# Designing a nanobody against a thioredoxin family protein

The target is a thioredoxin family protein from Gudongella.

Target sequence: MEESRIFWIKDQTELDEFSARGRFILYFSSKGCNVCHSVFPKLIQLLKDHPIDIGRIDVDDSKKLAGQSLIFSIPTIIIFDEGREIHRESRFIDFLGLERLFSIMFQ

Starting nanobody, numbered sequentially along the chain: DVQLQESGGGSVQAGGSLTLSCTASGLSFNLNPMGWYRQAPGKERELIATIFVAGNTDYKDSVQGRFIITRDNTGDNTKSTVTLQMNRLKPEDTAVYYCNTGNILTGTNTWGQGTRVTVSS

A model of the two together, with the target as the first chain:
């Protein structure tokens, strides 16, 4: 994959299709979240050397999906590998930790 | 399948402490986040604390600094225990406390039966 692709996911059917990739990121946000708007570009920049597709979920539009992921706060970044949640960041994102994790995932 | 069992509920005076435990069995629990919910009489069930697979945590503002969630994943991934240490309890904390684990990829949530906490003034 040459660059991260971004998909909006609204329900379980769309998530099932998206998550078939095995390795992906879910990004939980809302339209009124200013921090979410500033965090997303930083995540994209971090992925420049290690692209991973991103599924975006609006927590106000997709409350069931947010509840199933136990989302307290936004933004929330959840990283999946081989169909499993391996890491999650919420509210105050540790970008240095994410950078290290992405480097490990790509050897 | 994941099975959840809560314990540790009881009665305590305001200012006191209680420790709740949730024992989980099954492969998906060790690979999914776990949360504590509570339901006070006449109110909706609310998520109050979460611990994630990597061990990081999040809390509802009303319990932040008073409640501490921890996970013990000793042994293989078929058994784990999550605790909720509740300090400086208030009458408003009176509720039935439930543990829950969710799996967004399967679209499922698993609930325990609940444990009652009563905080008297």
């Amino acid at each position: 994959m040459e660059e991260s692709r971004i998909f909006w996911i609204k329900d379980q059917t769309e998530l099932d299709e998206f998550s078939a990739r095995g390795r992906f990121i879910l990004y939980f946000s809302s339209k009124g979240c200013n921090v979410c708007h500033s965090v997303f570009p930083k995540l994209i920049q971090l992925l420049k050397d290690h692209p991973i597709d991103i599924g975006r979920i609006d927590v106000d539009d997709s409350k069931k999906l947010a509840g199933q992921s136990l989302i307290f706060s936004i933004p929330t970044i959840i990283i999946f590998d081989e169909g499993r949640e391996i890491h999650r960041e919420s509210r105050f994102i540790d970008f240095l930790g994410l950078e290290r994790l992405f480097s490990i995932m790509f050897q | 399948d994941v099975q959840l069992q809560e314990s540790g509920g009881g009665s305590v005076q305001a200012g006191g402490s209680l420790t709740l435990s949730c024992t989980a069995s099954g492969l998906s629990f060790n690979l999914n986040p776990m949360g504590w919910y509570r339901q006070a009489p006449g109110k909706e069930r609310e998520l109050i604390a979460t611990i994630f697979v990597a061990g990081n945590t999040d809390y509802k503002d009303s319990v932040q600094g008073r409640f501490i969630i921890t996970r013990d994943n000793t042994g293989d991934n078929t058994k784990s225990t999550v605790t909720l240490q509740m300090n400086r309890l208030k009458p408003e904390d009176t509720a039935v406390y439930y543990c829950n684990t969710g799996n967004i990829l399967t679209g499922t949530n698993t609930w325990g039966q609940g444990t009652r906490v009563t905080v008297s003034s």

All structures and binding effects described here are computed, not measured in a laboratory.

## Side chains in CDR3 and CDR2

The starting nanobody is the first parent, the design to beat. Its Ile104 nestles against target Leu15, Leu26, Phe28, Leu65 and Gln68, with a backbone hydrogen bond to Gln12. Does I104L gain or lose affinity?

It loses predicted affinity. No reliable bound structure emerges, but since leucine is similarly hydrophobic, isoleucine's shape probably matters.

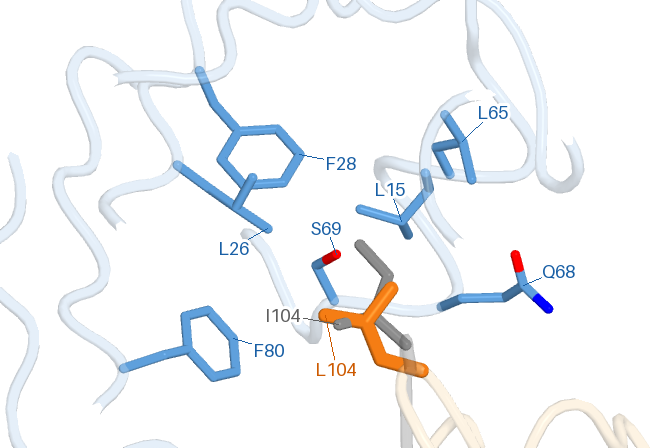
I104L near target Leu15, Leu26 and Leu65, with the old side chain gray, the new one orange and target residues blue. Here and below, any dashes link polar atoms that lie close in one sampled model; the text counts only contacts that most of the models share.

Binder Asn56 hydrogen-bonds to the backbone of target Arg88. Is N56G/I104L, which also replaces Ile104 again, a stronger binder than the parent?

No, it is predicted to be weaker, and its placement is uncertain. I104L alone could account for the loss.

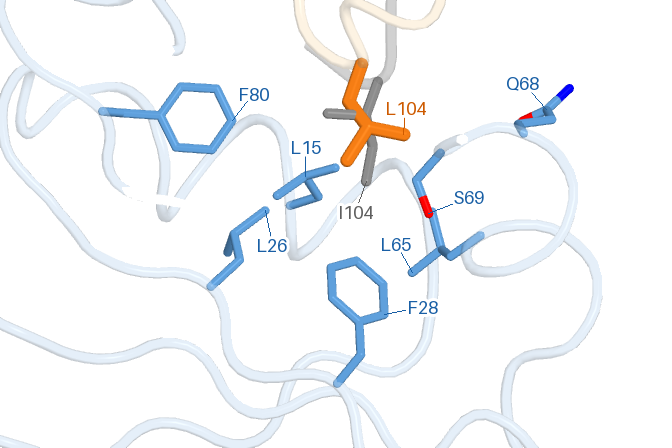
The I104L mutation of N56G/I104L, among target Leu15, Phe28 and Leu65.

If N56G were the only difference from the parent, would binding remain the same?

Yes, predicted binding is about the same, and the parent stays. Gly56 makes no lasting target contact, so the asparagine's hydrogen bond appears dispensable.

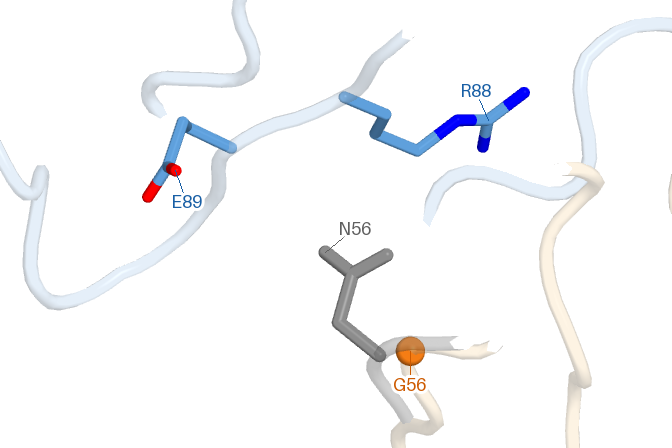
N56G beside target Arg88 and Glu89.

Binder Val53 rests against target Glu85. Does V53P gain or lose affinity?

It gains a great deal of predicted affinity and becomes the parent. Pro53 still meets Glu85, while contacts shift elsewhere. Binder Pro33 reaches target Ser69, binder Asn103 forms a backbone-to-backbone hydrogen bond with target Gln68, and binder Asn109 bonds to the backbone of target Gly67. Binder Tyr37 and Ile104 lose target Leu70 and Phe28, respectively. Proline restricts the backbone and may hold CDR2 in a shape that seats the other loops better.

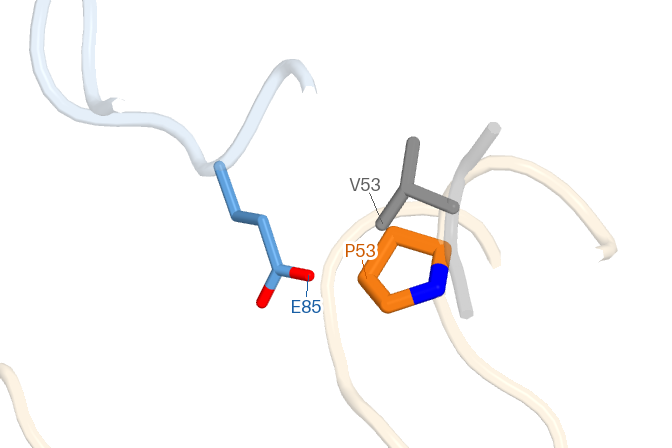
V53P beside target Glu85.

Binder Phe52 lies against target Arg88, and binder Leu105 against target Phe80. Is F52L/L105K a stronger binder than the parent?

No, it is predicted to be far weaker, with no dependable model of the complex. Placing a charge against Phe80 may be costly, but this trial isolates neither mutation.

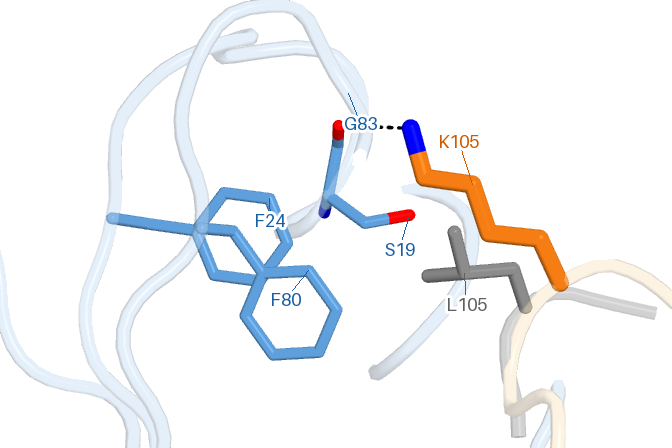
L105K near target Phe24, Phe80 and Gly83.

Binder Gly102 only grazes target Gln68 and Leu70. If G102D were the sole change, would binding remain the same?

No, computed binding drops sharply, and the binder cannot be placed with confidence. There may be little room for a side chain, or the loop may need glycine's flexibility.

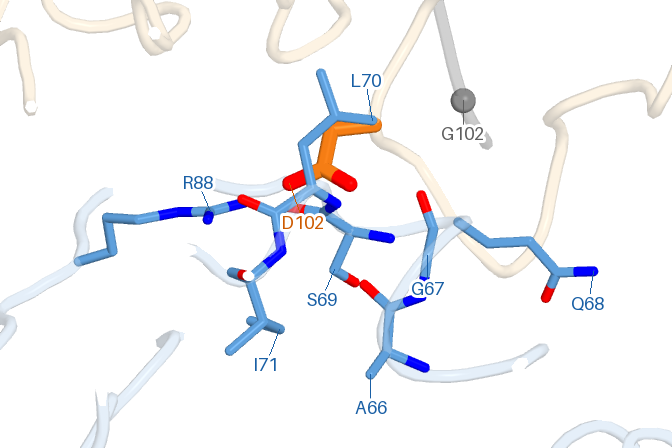
G102D laid onto the parent's pose, near target Gln68, Ser69 and Leu70.

Does F52S, which replaces the binder's ring beside target Arg88, gain or lose affinity?

It gains predicted affinity, so the parent now carries F52S/V53P. Ser52 still touches Arg88, and binder Tyr37 regains target Leu70. The smaller side chain may let the surfaces settle together.

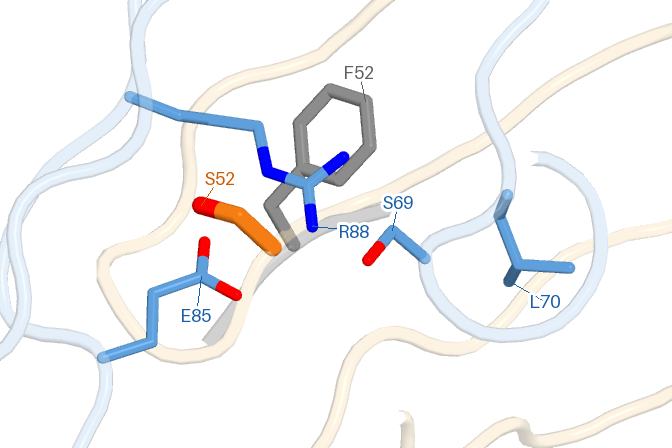
F52S near target Leu70, Glu85 and Arg88.

## Around target Gln68 and Leu70

Binder Gly102 now brushes target Gln68, while binder Ile104 contacts target Gln12, Leu15, Leu26, Leu65 and Gln68. Is G102Y/I104L a stronger binder than the parent?

No, it is modelled as much weaker. Tyr102 hydrogen-bonds to target Gln12 and Gln68, but Leu104 gives up target Leu26, Leu65 and Gln68 for Ser69. Binder Asp58 and Asn103 also lose their hydrogen bonds to target Ser73 and Gln68. The new bonds apparently cannot repay the disturbed fit.

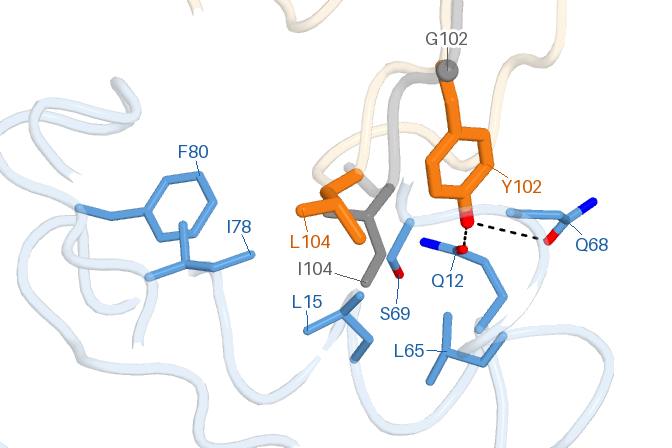
G102Y/I104L among target Gln12, Leu15, Gln68 and Ser69.

In CDR1, Pro33 sits against target Ser69 and Leu70, and binder Gly35 scarcely reaches Leu70. With P33N/G35A, would binding remain the same?

No, it is predicted to fall steeply. Asn33 hydrogen-bonds to target Glu85 and Arg88, and both new residues touch Leu70. However, binder Tyr37 loses Leu70, and binder Asn103 and Asn109 lose their hydrogen bonds. These local gains may come at the cost of shifting CDR3.

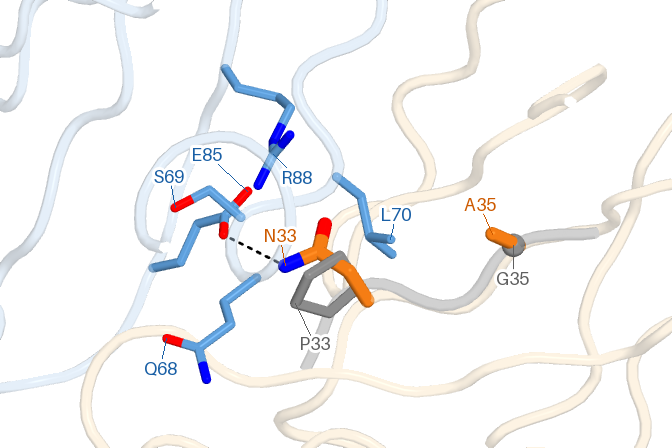
P33N/G35A near target Leu70, Glu85 and Arg88.

Binder Thr50 also leans on target Leu70. Does T50H gain or lose affinity?

It loses predicted affinity by a wide margin. His50 keeps the Leu70 contact, but binder Pro33 leaves target Ser69, and the same Asn103 and Asn109 bonds disappear. The bulkier ring may wedge the surfaces apart.

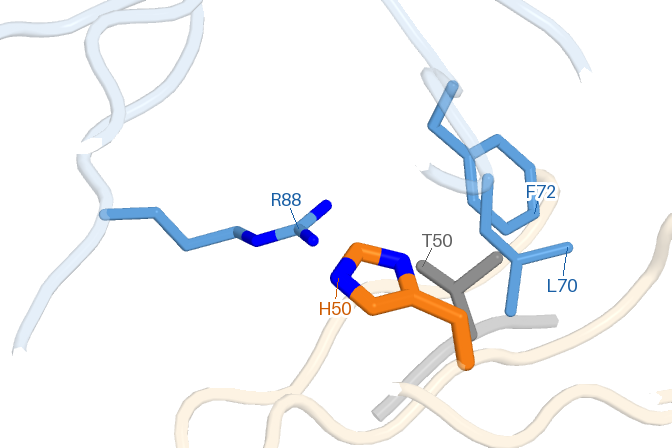
T50H near target Leu70, Phe72 and Arg88.

## Around target Glu85 and Arg88

Binder Ser52 contacts target Arg88, while binder Tyr59 skims target Phe72 and Arg91. Is S52N/Y59E a stronger binder than the parent?

No, it is expected to be weaker. Asn52 adds a hydrogen bond to target Glu85, Glu59 stays peripheral, and binder Pro33 loses target Ser69. These contacts do not clearly explain the decline.

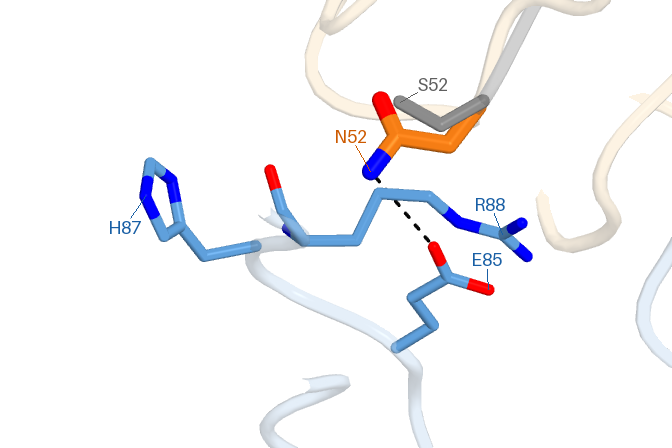
S52N beside target Glu85, His87 and Arg88.

The parent's Ser52 and Asn56 both touch target Arg88. If S52D/N56H were the only difference, would binding remain the same?

No, predicted binding decreases greatly. Asp52 brings a negative charge close to target Glu85, and His56 makes only glancing contact with target His87 and Arg88. Repulsion is a plausible cause, although neither mutation is tested alone.

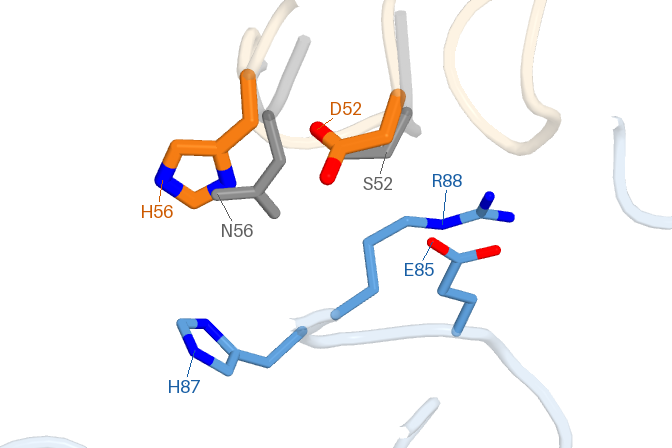
S52D/N56H beside target Glu85, His87 and Arg88.

## The CDR3 tip and the neighboring loops

Binder Ile104 occupies the target's patch of leucines, and the backbone of binder Gly107 hydrogen-bonds to target Gln68. Does I104R/G107R gain or lose affinity?

It loses heavily in predicted affinity and yields no trustworthy bound structure. Long, charged side chains probably fit poorly around this hydrophobic patch.

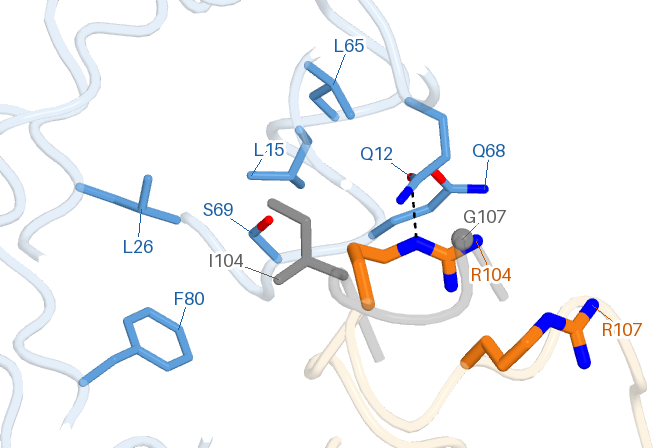
I104R/G107R near target Gln12, Leu15, Leu65 and Gln68.

Is I104R alone, on that same patch, a stronger binder than the parent?

No, it too is computed to be far weaker. Arg104 forms a salt bridge with target Asp16 but abandons target Leu15, Leu26 and Leu65, along with the backbone bond to Gln12. The salt bridge seems a poor exchange for hydrophobic packing.

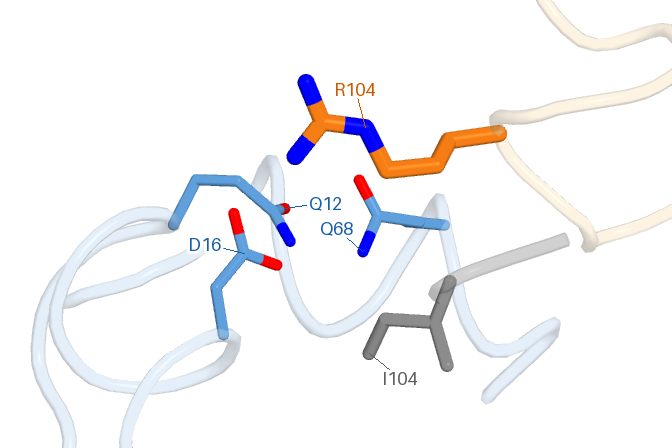
I104R near target Gln12, Asp16 and Gln68, with the parent laid onto the new pose.

If the uncharged mutation I104Q were made there instead, would binding remain the same?

No, it is predicted to decrease. Gln104 keeps the backbone bond to target Gln12 and hydrogen-bonds to Ser69, but leaves the leucines. Binder Leu105 loses target Phe80, and binder Asn103 and Gly107 lose their bonds to target Gln68. Isoleucine's fit may therefore help position the whole loop.

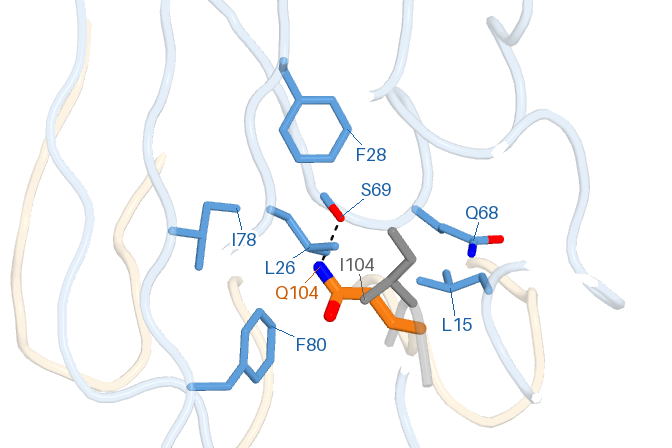
I104Q among target Leu15, Gln68, Ser69 and Phe80.

Binder Pro33 meets target Ser69 and Leu70, and binder Thr50 also meets Leu70. Does P33D/T50W gain or lose affinity?

It suffers a large predicted loss, and its contacts are uncertain. A charge and a bulky ring beside Leu70 could each be disruptive, with the latter echoing T50H.

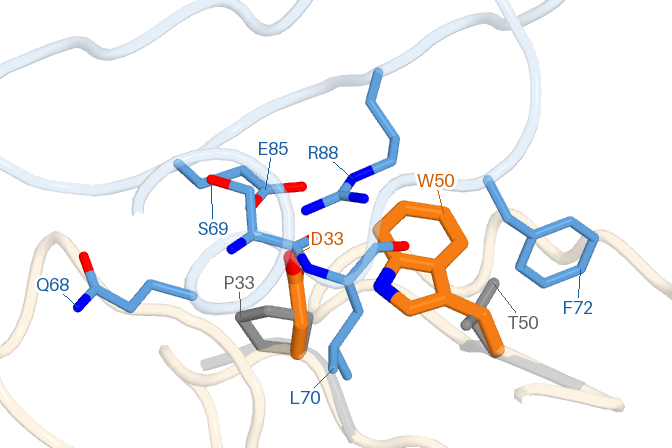
P33D/T50W laid onto the parent's pose, near target Ser69, Leu70 and Phe72.

Binder Asn56 rests on target Arg88, while binder Thr106 lightly touches target Gln12. Is N56T/T106L a stronger binder than the parent?

Yes, it is predicted to be stronger, and both mutations are kept. Thr56 still rests on Arg88 and Leu106 only grazes Gln12, so the contacts reveal neither the reason nor which mutation is responsible.

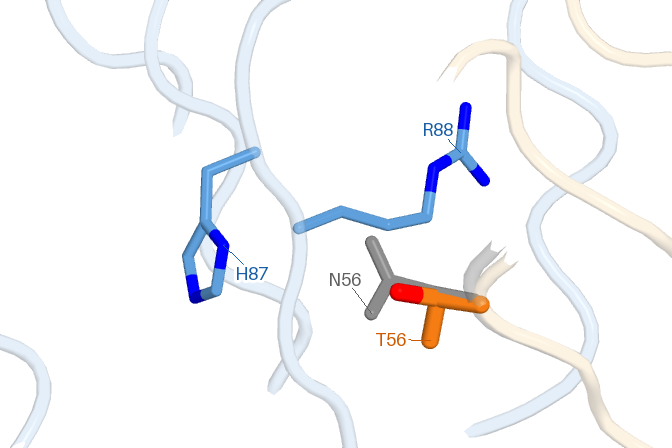
N56T beside target His87 and Arg88.

## The whole interface

The best design is F52S/V53P/N56T/T106L, with a confidently modelled interface and far better predicted binding than the starting nanobody.

Final sequence: DVQLQESGGGSVQAGGSLTLSCTASGLSFNLNPMGWYRQAPGKERELIATISPAGTTDYKDSVQGRFIITRDNTGDNTKSTVTLQMNRLKPEDTAVYYCNTGNILLGTNTWGQGTRVTVSS

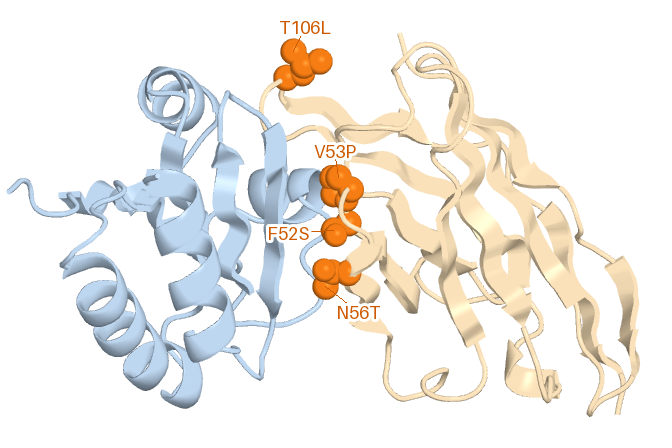
The final complex, with the target pale blue, the binder pale orange and the side chains that differ from the start as orange spheres.

In CDR3, the predictions favor isoleucine at 104 against target Leu15, Leu26 and Leu65, over leucine, glutamine or arginine. The best model also keeps glycine at 102, hydrophobic Leu105 against target Phe80, and hydrogen bonds from binder Asn103, Gly107 and Asn109 to the target's Gly67–Gln68 segment.

In CDR2, they favor proline at 53 and a small serine at 52, facing target Glu85 and Arg88. Binder Thr56 and CDR3's Leu106 are supported only as a pair. Around target Leu70, they favor keeping the binder's compact Pro33, Gly35 and Thr50, alongside Tyr37. Binder Leu47, Asp58 and Lys60 cover target Phe72, though no trial varies them.

The predictions disfavor bulk at binder positions 50 and 102, polar replacements at 104, and probably negative charge near target Glu85. Here they consistently prefer the existing hydrophobic and backbone fit to new hydrogen bonds or salt bridges gained at its expense.